# Designing a minibinder against NrdR

NrdR is a bacterial transcriptional repressor that regulates ribonucleotide reductase genes. Our target is an NrdR from Actinomycetota, and the site spans helices, strands and loops, with hydrophobic side chains set among charged ones.

The target sequence: MRCPFCHNPDSRVIDSREADEGATTRRRRSCPACGRRFTTVEEAVLAVVKRSGVSEPFNRSKVVAGVRRACQGRPVDEDQLQKLAQQVEDAIRATGAAEVPSNEVGLAILRPLRELDEVAYLRFASVYRAFTSLEDFEKEITELRARHVAAGTPPLPGMQDPPARRRGGGRGQAASGGSAAAT

The starting binder, 64 residues long: MSYDFYFDDDEDEFQKLFLEALRKIAAESYKNSKKFYAFVYLLRKAPGMTLDEAYELARKLLKQ

Here is the predicted structure of the unmutated complex.
């Protein structure tokens, strides 16, 4: 790697450390020409491309933020959003592409979100797939309800968490951190 | 302009588009399905409620 100080084309690695649970490698380098030391960071390339062609590195926090908007008022906590964003990243990286359109990031959200909260899924899908008719909604709802029957999930009413603030759909607790999971 | 959830950081834009979708659907469905309009409205308003619970509540509210 070229020295950032004297532009010597070579520098040697004198130390390497993993960071971010092995996602990045930090290297300490020394320039044989000027003797200066500097640090570099290596990581797997993944970029998200806007429709205009502008791009940036993939950022899980943007996936979390985008999904959080569909989850307003839903019993979904930050830990669940972080796990969903990790699932989305894993799915995108499995394609082997170095660049992905933002639209495909959105498509990768649909399945994990459907499994997390079906109401949030419908909100997200309605905006993202630009539903234009009642028929679009009815099709999605029919498919979601059919999955409950196929999976052996007990049908309503009263077979699932109540409409209060429980994990996974509703519960009934007050106030503090535990009650955040109550809705 | 198309919504880009990844690059757009405007939380209000998502909610605005969702409301616009609901209004368009309600206008189209006025004569056909009061039950389904009530259900879609409940999806926006029913925190903590499962999909099945919201659907059945809307059905009951309009059965009268």
């Amino acid at each position: 790697m070229r020295c950032p100080f004297c532009h010597n084309p070579d520098s040697r690695v004198i130390d390497s450390r993993e960071a971010d649970e092995g996602a990045t490698t930090r290297r300490r380098r020394s320039c044989p020409a000027c003797g200066r030391r500097f640090t570099t960071v290596e990581e797997a390339v993944l970029a998200v491309v806007k429709r205009s062609g502008v791009s940036e590195p993939f950022n899980r926090s943007k996936v979390v933020a985008g999904v959080r908007r569909a989850c307003q008022g839903r019993p979904v906590d930050e830990d669940q959003l972080q796990k969903l964003a990790q699932q989305v990243e894993d799915a995108i990286r499995a394609t082997g592409a170095a660049e992905v359109p933002s639209n495909e990031v959105g498509l990768a959200i649909l399945r994990p979100l459907r499994e997390l909260d079906e109401v949030a899924y419908l909100r997200f899908a309605s905006v993202y797939r630009a539903f234009t008719s009642l028929e679009d909604f009815e099709k999605e709802i029919t498919e979601l309800r059919a999955r409950h029957v196929a999976a052996g999930t007990p049908p309503l009413p009263g077979m699932q968490d109540p409409p209060a603030r429980r994990r996974g759909g509703g519960r009934g607790q007050a106030a503090s951190g535990g009650s955040a999971a109550a809705t | 302009m198309s919504y880009d959830f990844y690059f757009d950081d405007d939380e209000d834009e998502f909610q605005k588009l969702f409301l616009e979708a609901l209004r368009k659907i309600a206008a189209e469905s006025y004569k056909n399905s009061k039950k389904f309009y009530a259900f879609v409205y409940l999806l926006r308003k029913a925190p903590g409620m499962t999909l099945d619970e919201a659907y059945e509540l809307a059905r009951k509210l309009l059965k009268q």

All structures and outcomes here are computed, and none is measured. Each round edits the best design so far, which we call the baseline.

## 1. Gln15→Thr

What happens to predicted binding if we go with Gln15→Thr in the binder's first helix? Nothing really; it is roughly unchanged. Neither version can be placed reliably on the target, so we have no contacts to interpret. The starting design remains the baseline.

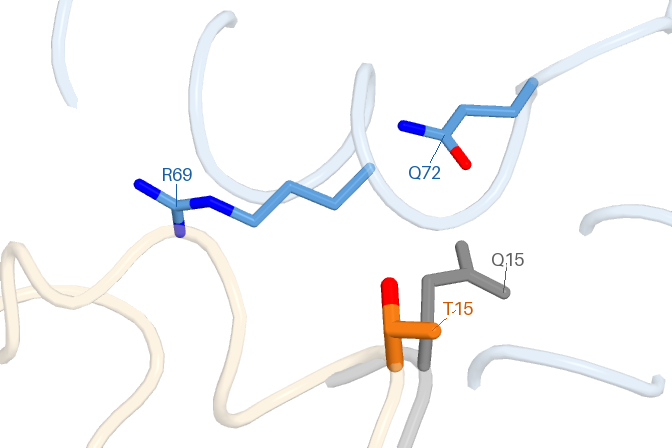
Gln15→Thr with target Arg69 and Gln72, showing the old side chain in gray, the new in orange and the target's residues in blue. Here and below, any dashes link polar atoms that lie close in one sampled model; the description keeps to bonds found in a majority of the models.

## 2. Ala21→Ile

In the model, does Ala21→Ile tighten or loosen the complex? It tightens it. The binder now takes a definite pose, with Ile21 in helix 1 resting against target Val127 and Phe131. The larger, branched side chain probably covers a hydrophobic patch that alanine is too short to fill. We carry Ile21 forward.

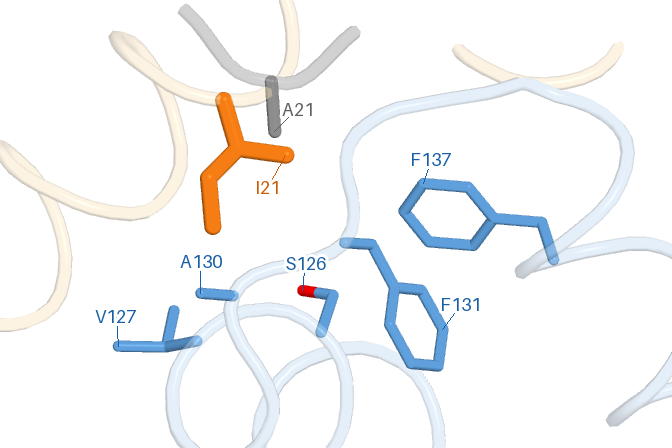
Ala21→Ile with target Ser126, Val127, Ala130, Phe131 and Phe137.

## 3. Lys45→Tyr

Does Lys45→Tyr bring stronger predicted binding than the baseline's? No, the two are about level. Neither side chain at this helix 2 position keeps a lasting contact with the target, so the ring seems to have nothing to grip. Binder Leu51 also leaves target Val119, at no evident cost. Lys45 stays.

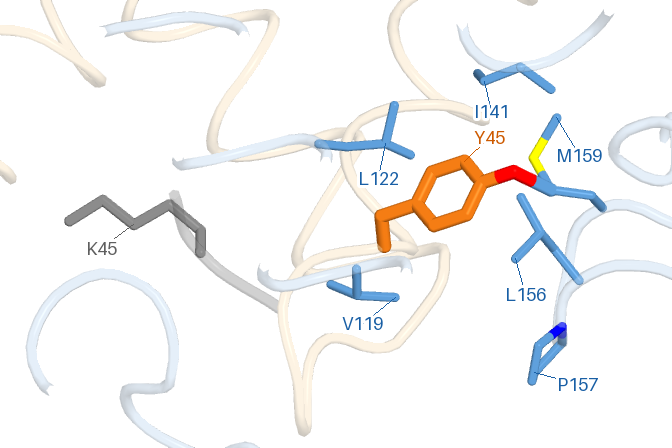
Lys45→Tyr, with the old binder laid onto the new pose, near target Val119, Leu122, Ile141 and Met159.

## 4. Pro47→Leu

Does Pro47→Leu strengthen the binder's modelled hold? Yes, by a large margin. Proline lies against target Gly73, whereas leucine only grazes target Val119, Leu122, Arg123 and Phe137.

Those light touches hardly explain the gain, but the whole pose shifts. Binder Phe5 meets target Gly66, and binder Leu42 settles on target Leu134 and Phe137. Meanwhile binder Ile25, Phe36 and Phe39 leave target Thr132, Leu134 and Ile141, respectively. Proline restricts the backbone and cannot donate a helical hydrogen bond, so removing it may let helix 2 seat differently. This variant becomes the baseline.

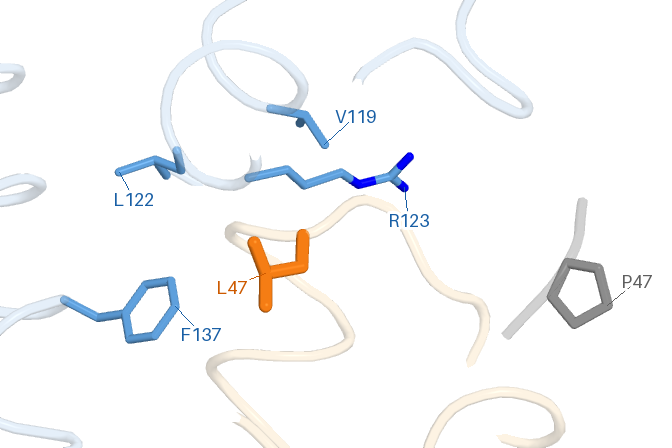
Pro47→Leu, with the old binder laid onto the new pose, near target Val119, Leu122, Arg123 and Phe137.

## 5. Phe5→Trp/Leu42→Phe

Can you tell whether Phe5→Trp/Leu42→Phe affects binding? It seems to: predicted binding weakens sharply.

Phe5, in the binder's opening loop, lies against target Gly66, Val105, Gly106, Ile109 and Phe124. Tryptophan keeps these partners and adds Val63, along with hydrogen bonds to target Arg69 and Ser102. In helix 2, Phe42 adds target Ile141 to leucine's partners, Leu134 and Phe137. Binder Tyr3, Asp9 and Glu11 also gain contacts with target Arg69, while binder Tyr6 loses Val63.

So a longer list of contacts can accompany a poorer result. The bigger rings may fit awkwardly, though we cannot separate their effects. Both edits are dropped.

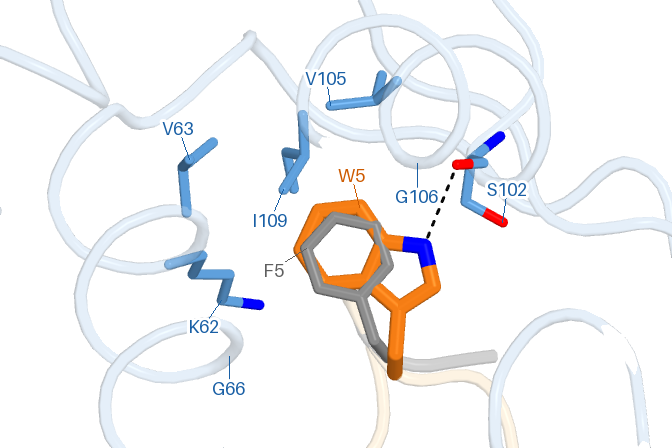
Phe5→Trp with target Val63, Gly66, Ser102, Val105, Gly106 and Ile109.

## 6. Ala46→Leu/Leu47→Phe

Is Ala46→Leu/Leu47→Phe favourable or unfavourable for binding? Favourable, the prediction says. In helix 2, Ala46 touches target Ile141, while Leu46 instead sits against target Phe137 and makes a backbone hydrogen bond to target Arg123. Phe47 merely brushes Arg123, giving up leucine's other light contacts.

Over in helix 1, binder Gln15 gains a hydrogen bond to the backbone of target Arg69, and binder Ile25 regains target Thr132. The pair may seat both helices better, but neither edit can take the credit alone. Both enter the baseline.

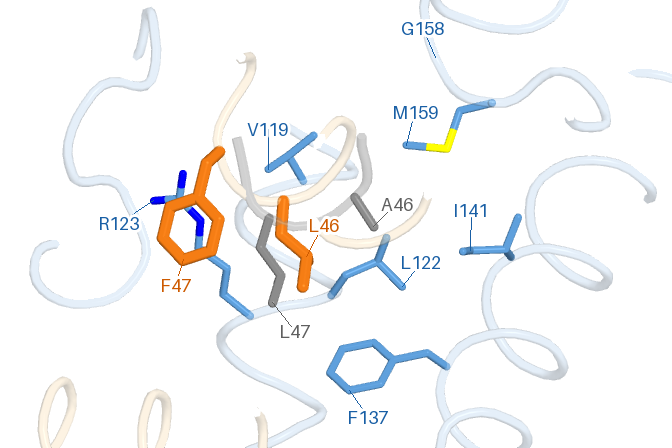
Ala46→Leu/Leu47→Phe with target Val119, Leu122, Arg123, Phe137 and Ile141.

## 7. Tyr41→Glu

What happens if we go with Tyr41→Glu? Predicted binding hardly moves. The tyrosine in helix 2 leans on target Pro162 and Pro163, and glutamate finds no stable partner. Aromatic rings often pair well with proline, but this loop contact appears dispensable. We keep Tyr41.

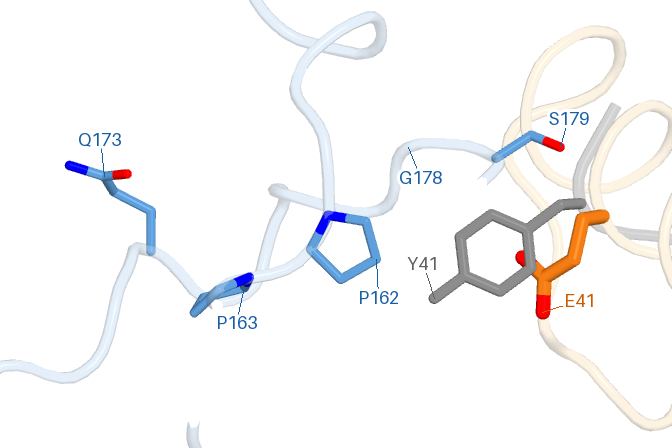
Tyr41→Glu with target Pro162, Pro163 and Gln173.

## 8. Leu51→Tyr

Does Leu51→Tyr tighten or loosen the modelled complex? Neither; it is essentially unchanged. Leu51, in helix 3, has no persistent target contact in this baseline, and tyrosine only skims target Ala182. That is presumably too little to matter, and the baseline stands.

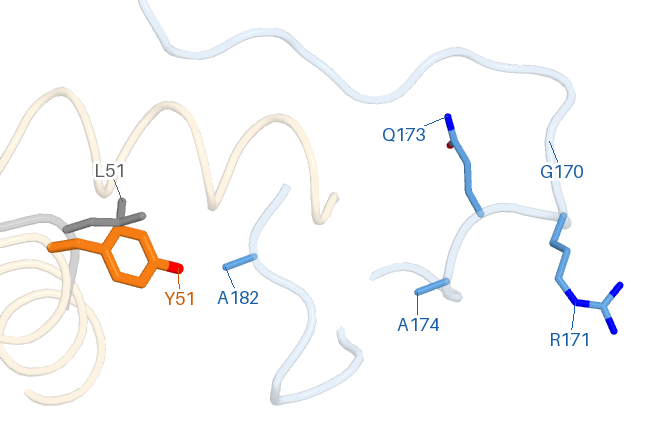
Leu51→Tyr with target Arg171, Gln173, Ala174 and Ala182.

## 9. Glu20→Ala/Ala38→Arg

Does Glu20→Ala/Ala38→Arg bring stronger computed binding? No, it roughly matches the baseline. Position 20 in helix 1 holds no steady contact either way. In helix 2, Ala38 lightly touches target Leu134 and Glu138, whereas arginine presses against Leu134 and forms salt bridges with target Glu135 and Glu138. Binder Lys35 reaches Leu134 too.

The charges are complementary, but shedding water and immobilising a long side chain may cancel the benefit, or the other edit may offset it. Neither is kept.

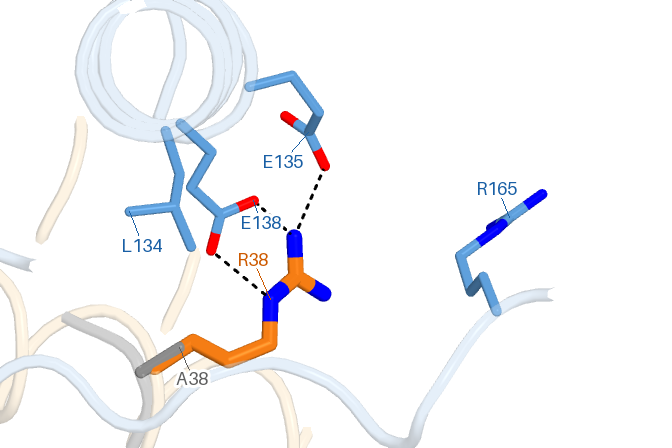
Ala38→Arg with target Leu134, Glu135, Glu138 and Arg165.

## 10. Ile21→Ala

Does Ile21→Ala strengthen the binder's hold? No, predicted binding gets weaker. Isoleucine covers target Val127 and Phe131, while alanine just reaches Phe131. Binder Tyr41 and Lys45 also lose target Pro162 and Met159, respectively. This reversal of round 2 supports the idea that the patch needs hydrophobic bulk, and Ile21 stays.

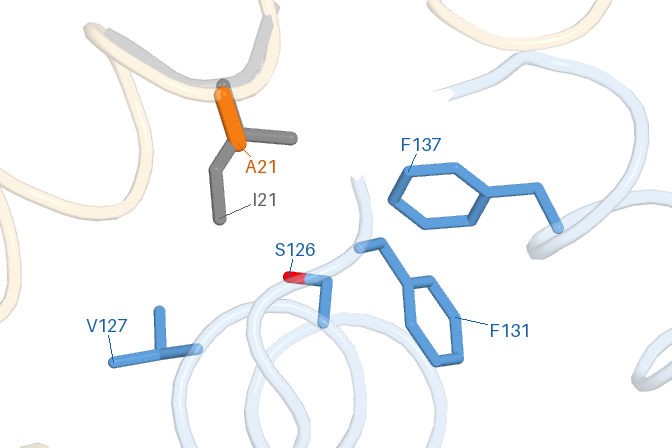
Ile21→Ala with target Ser126, Val127, Phe131 and Phe137.

## 11. Leu42→Tyr

Would you say Leu42→Tyr affects binding? It seems to: modelled binding weakens. Leucine sits on target Leu134 and Phe137. Tyrosine keeps Leu134 but trades Phe137 for target Glu138, Ile141 and Pro162. Binder Tyr37 gains target Pro163, and binder Lys45 loses both target Met159 and its closeness to the like-charged target Arg145.

Both aromatic replacements at position 42 occur in poorer designs, suggesting that leucine's smaller shape fits better, although only tyrosine is tested alone. We retain Leu42.

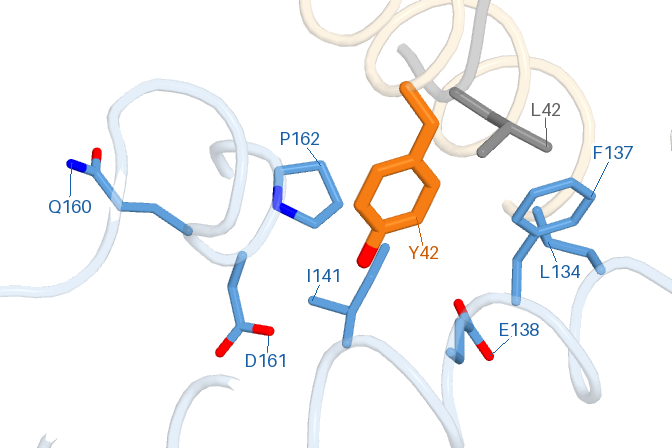
Leu42→Tyr with target Leu134, Phe137, Glu138, Ile141 and Pro162.

## 12. Tyr3→Met/Phe18→Tyr

Is Tyr3→Met/Phe18→Tyr favourable or unfavourable for predicted binding? Unfavourable. Yet the direct contacts persist: loop position 3 still meets target Val127, and position 18 in helix 1 still meets target Arg123 and Val127.

The contacts change elsewhere in the binder's loop. Phe7 comes off target Val48, Val49 and Lys50, while binder Asp4 picks up target Lys50 and Arg51. Losing aromatic packing on that strand may be the cost, but we cannot say which edit causes it. Both are discarded.

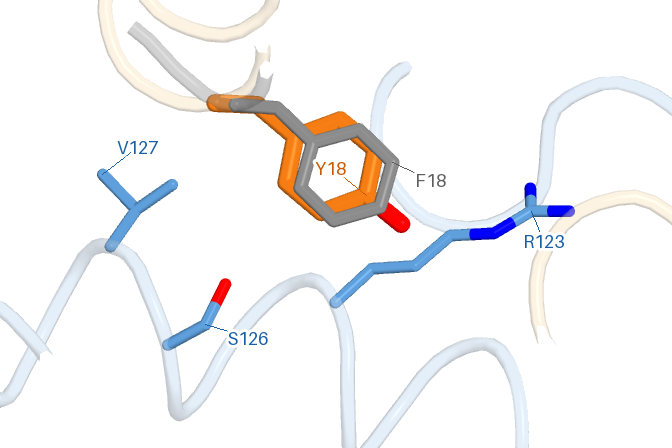
Phe18→Tyr with target Arg123, Ser126 and Val127.

## 13. Phe39→Ile

What happens to binding with Phe39→Ile? It is predicted to get much weaker. Either side chain at this helix 2 position only grazes target Leu134, so the contacts do not explain the drop. Perhaps phenylalanine supports the binder's own fold in a way that the smaller, beta-branched isoleucine cannot. Phe39 remains.

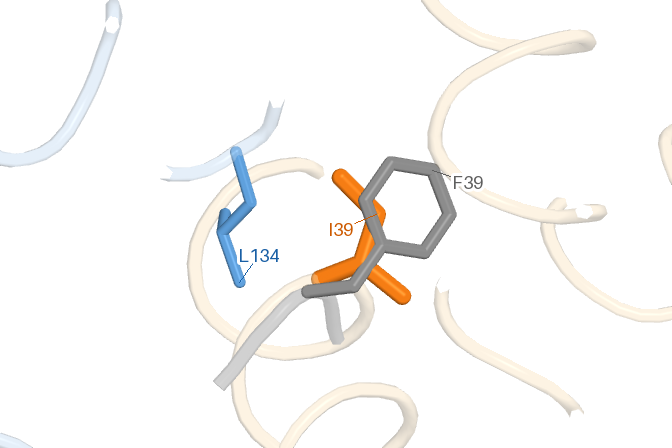
Phe39→Ile with target Leu134.

## 14. Ile25→Asp

In the model, does Ile25→Asp tighten or loosen the complex? It loosens it greatly. Ile25, in helix 1, nestles against target Thr132, Ser133, Leu134 and Phe137, but with aspartate the binder can no longer be placed with confidence. Burying a negative charge against leucine and phenylalanine is probably too costly. We keep Ile25.

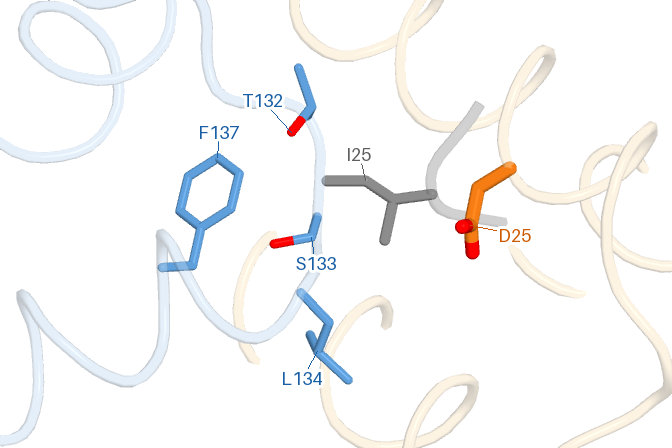
Ile25→Asp, with the variant laid onto the earlier pose, beside target Thr132, Ser133, Leu134 and Phe137.

## 15. Ser29→Trp/Ser33→Tyr

Does Ser29→Trp/Ser33→Tyr bring stronger predicted binding than the baseline's? No, it weakens substantially. Ser29 in helix 1 brushes target Leu134, but tryptophan finds no lasting partner, and neither residue at position 33 in helix 2 has one.

Binder Gln15 loses its hydrogen bond to target Arg69, and binder Ile25 loses target Thr132, undoing gains from round 6. The added bulk may disturb how the helices sit, though the two edits are not tested separately. Neither is carried forward.

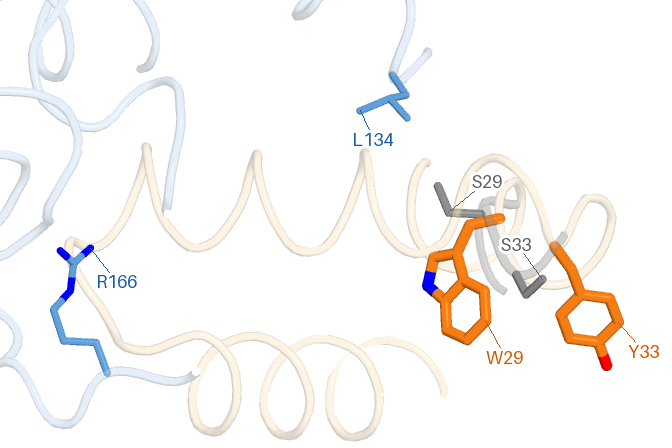
Ser29→Trp/Ser33→Tyr with target Leu134 and Arg166.

## What this target wants

The best design is the baseline from round 6, carrying Ala21→Ile/Ala46→Leu/Pro47→Phe relative to the start. Its predicted binding is far better, and its interface is modelled with confidence.

Its sequence: MSYDFYFDDDEDEFQKLFLEILRKIAAESYKNSKKFYAFVYLLRKLFGMTLDEAYELARKLLKQ

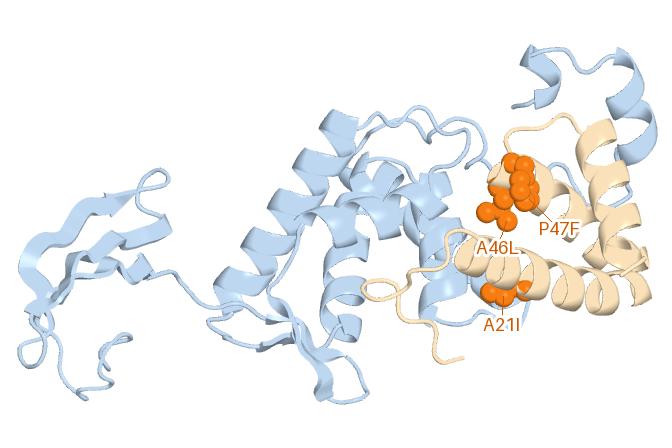
The whole final complex, with the target pale blue, the binder pale orange and side chains that differ from the start as orange spheres.

The predictions favour aliphatic side chains over the target's hydrophobic patch of Val127, Phe131, Leu134 and Phe137. The clearest evidence is for binder Ile21, Ile25 and Leu42, with Leu22 and Leu46 also meeting target Phe137. They also favour keeping binder Phe39 and replacing proline at position 47, although both positions now touch the target only lightly.

In the modelled interface, binder Phe14 and Phe18 cover target Arg123 and Val127. The binder's aromatic loop sets Phe5 on target Phe124, and Tyr6 and Phe7 on the strand around target Val48. Binder Asp8 and Glu11 form salt bridges with target Arg69. These roles are read from the structure, without a single edit to isolate them.

The predictions disfavour alanine at binder position 21, aspartate at 25, tyrosine at 42, and paired bulky rings at 29 and 33. The paired edits at 5 and 42, and at 3 and 18, also fare poorly, while those tried at 20, 38, 41, 45 and 51 bring no gain. Above all, the predictions favour hydrophobic side chains sized to fit the patch, since extra contacts alone do not assure a better design.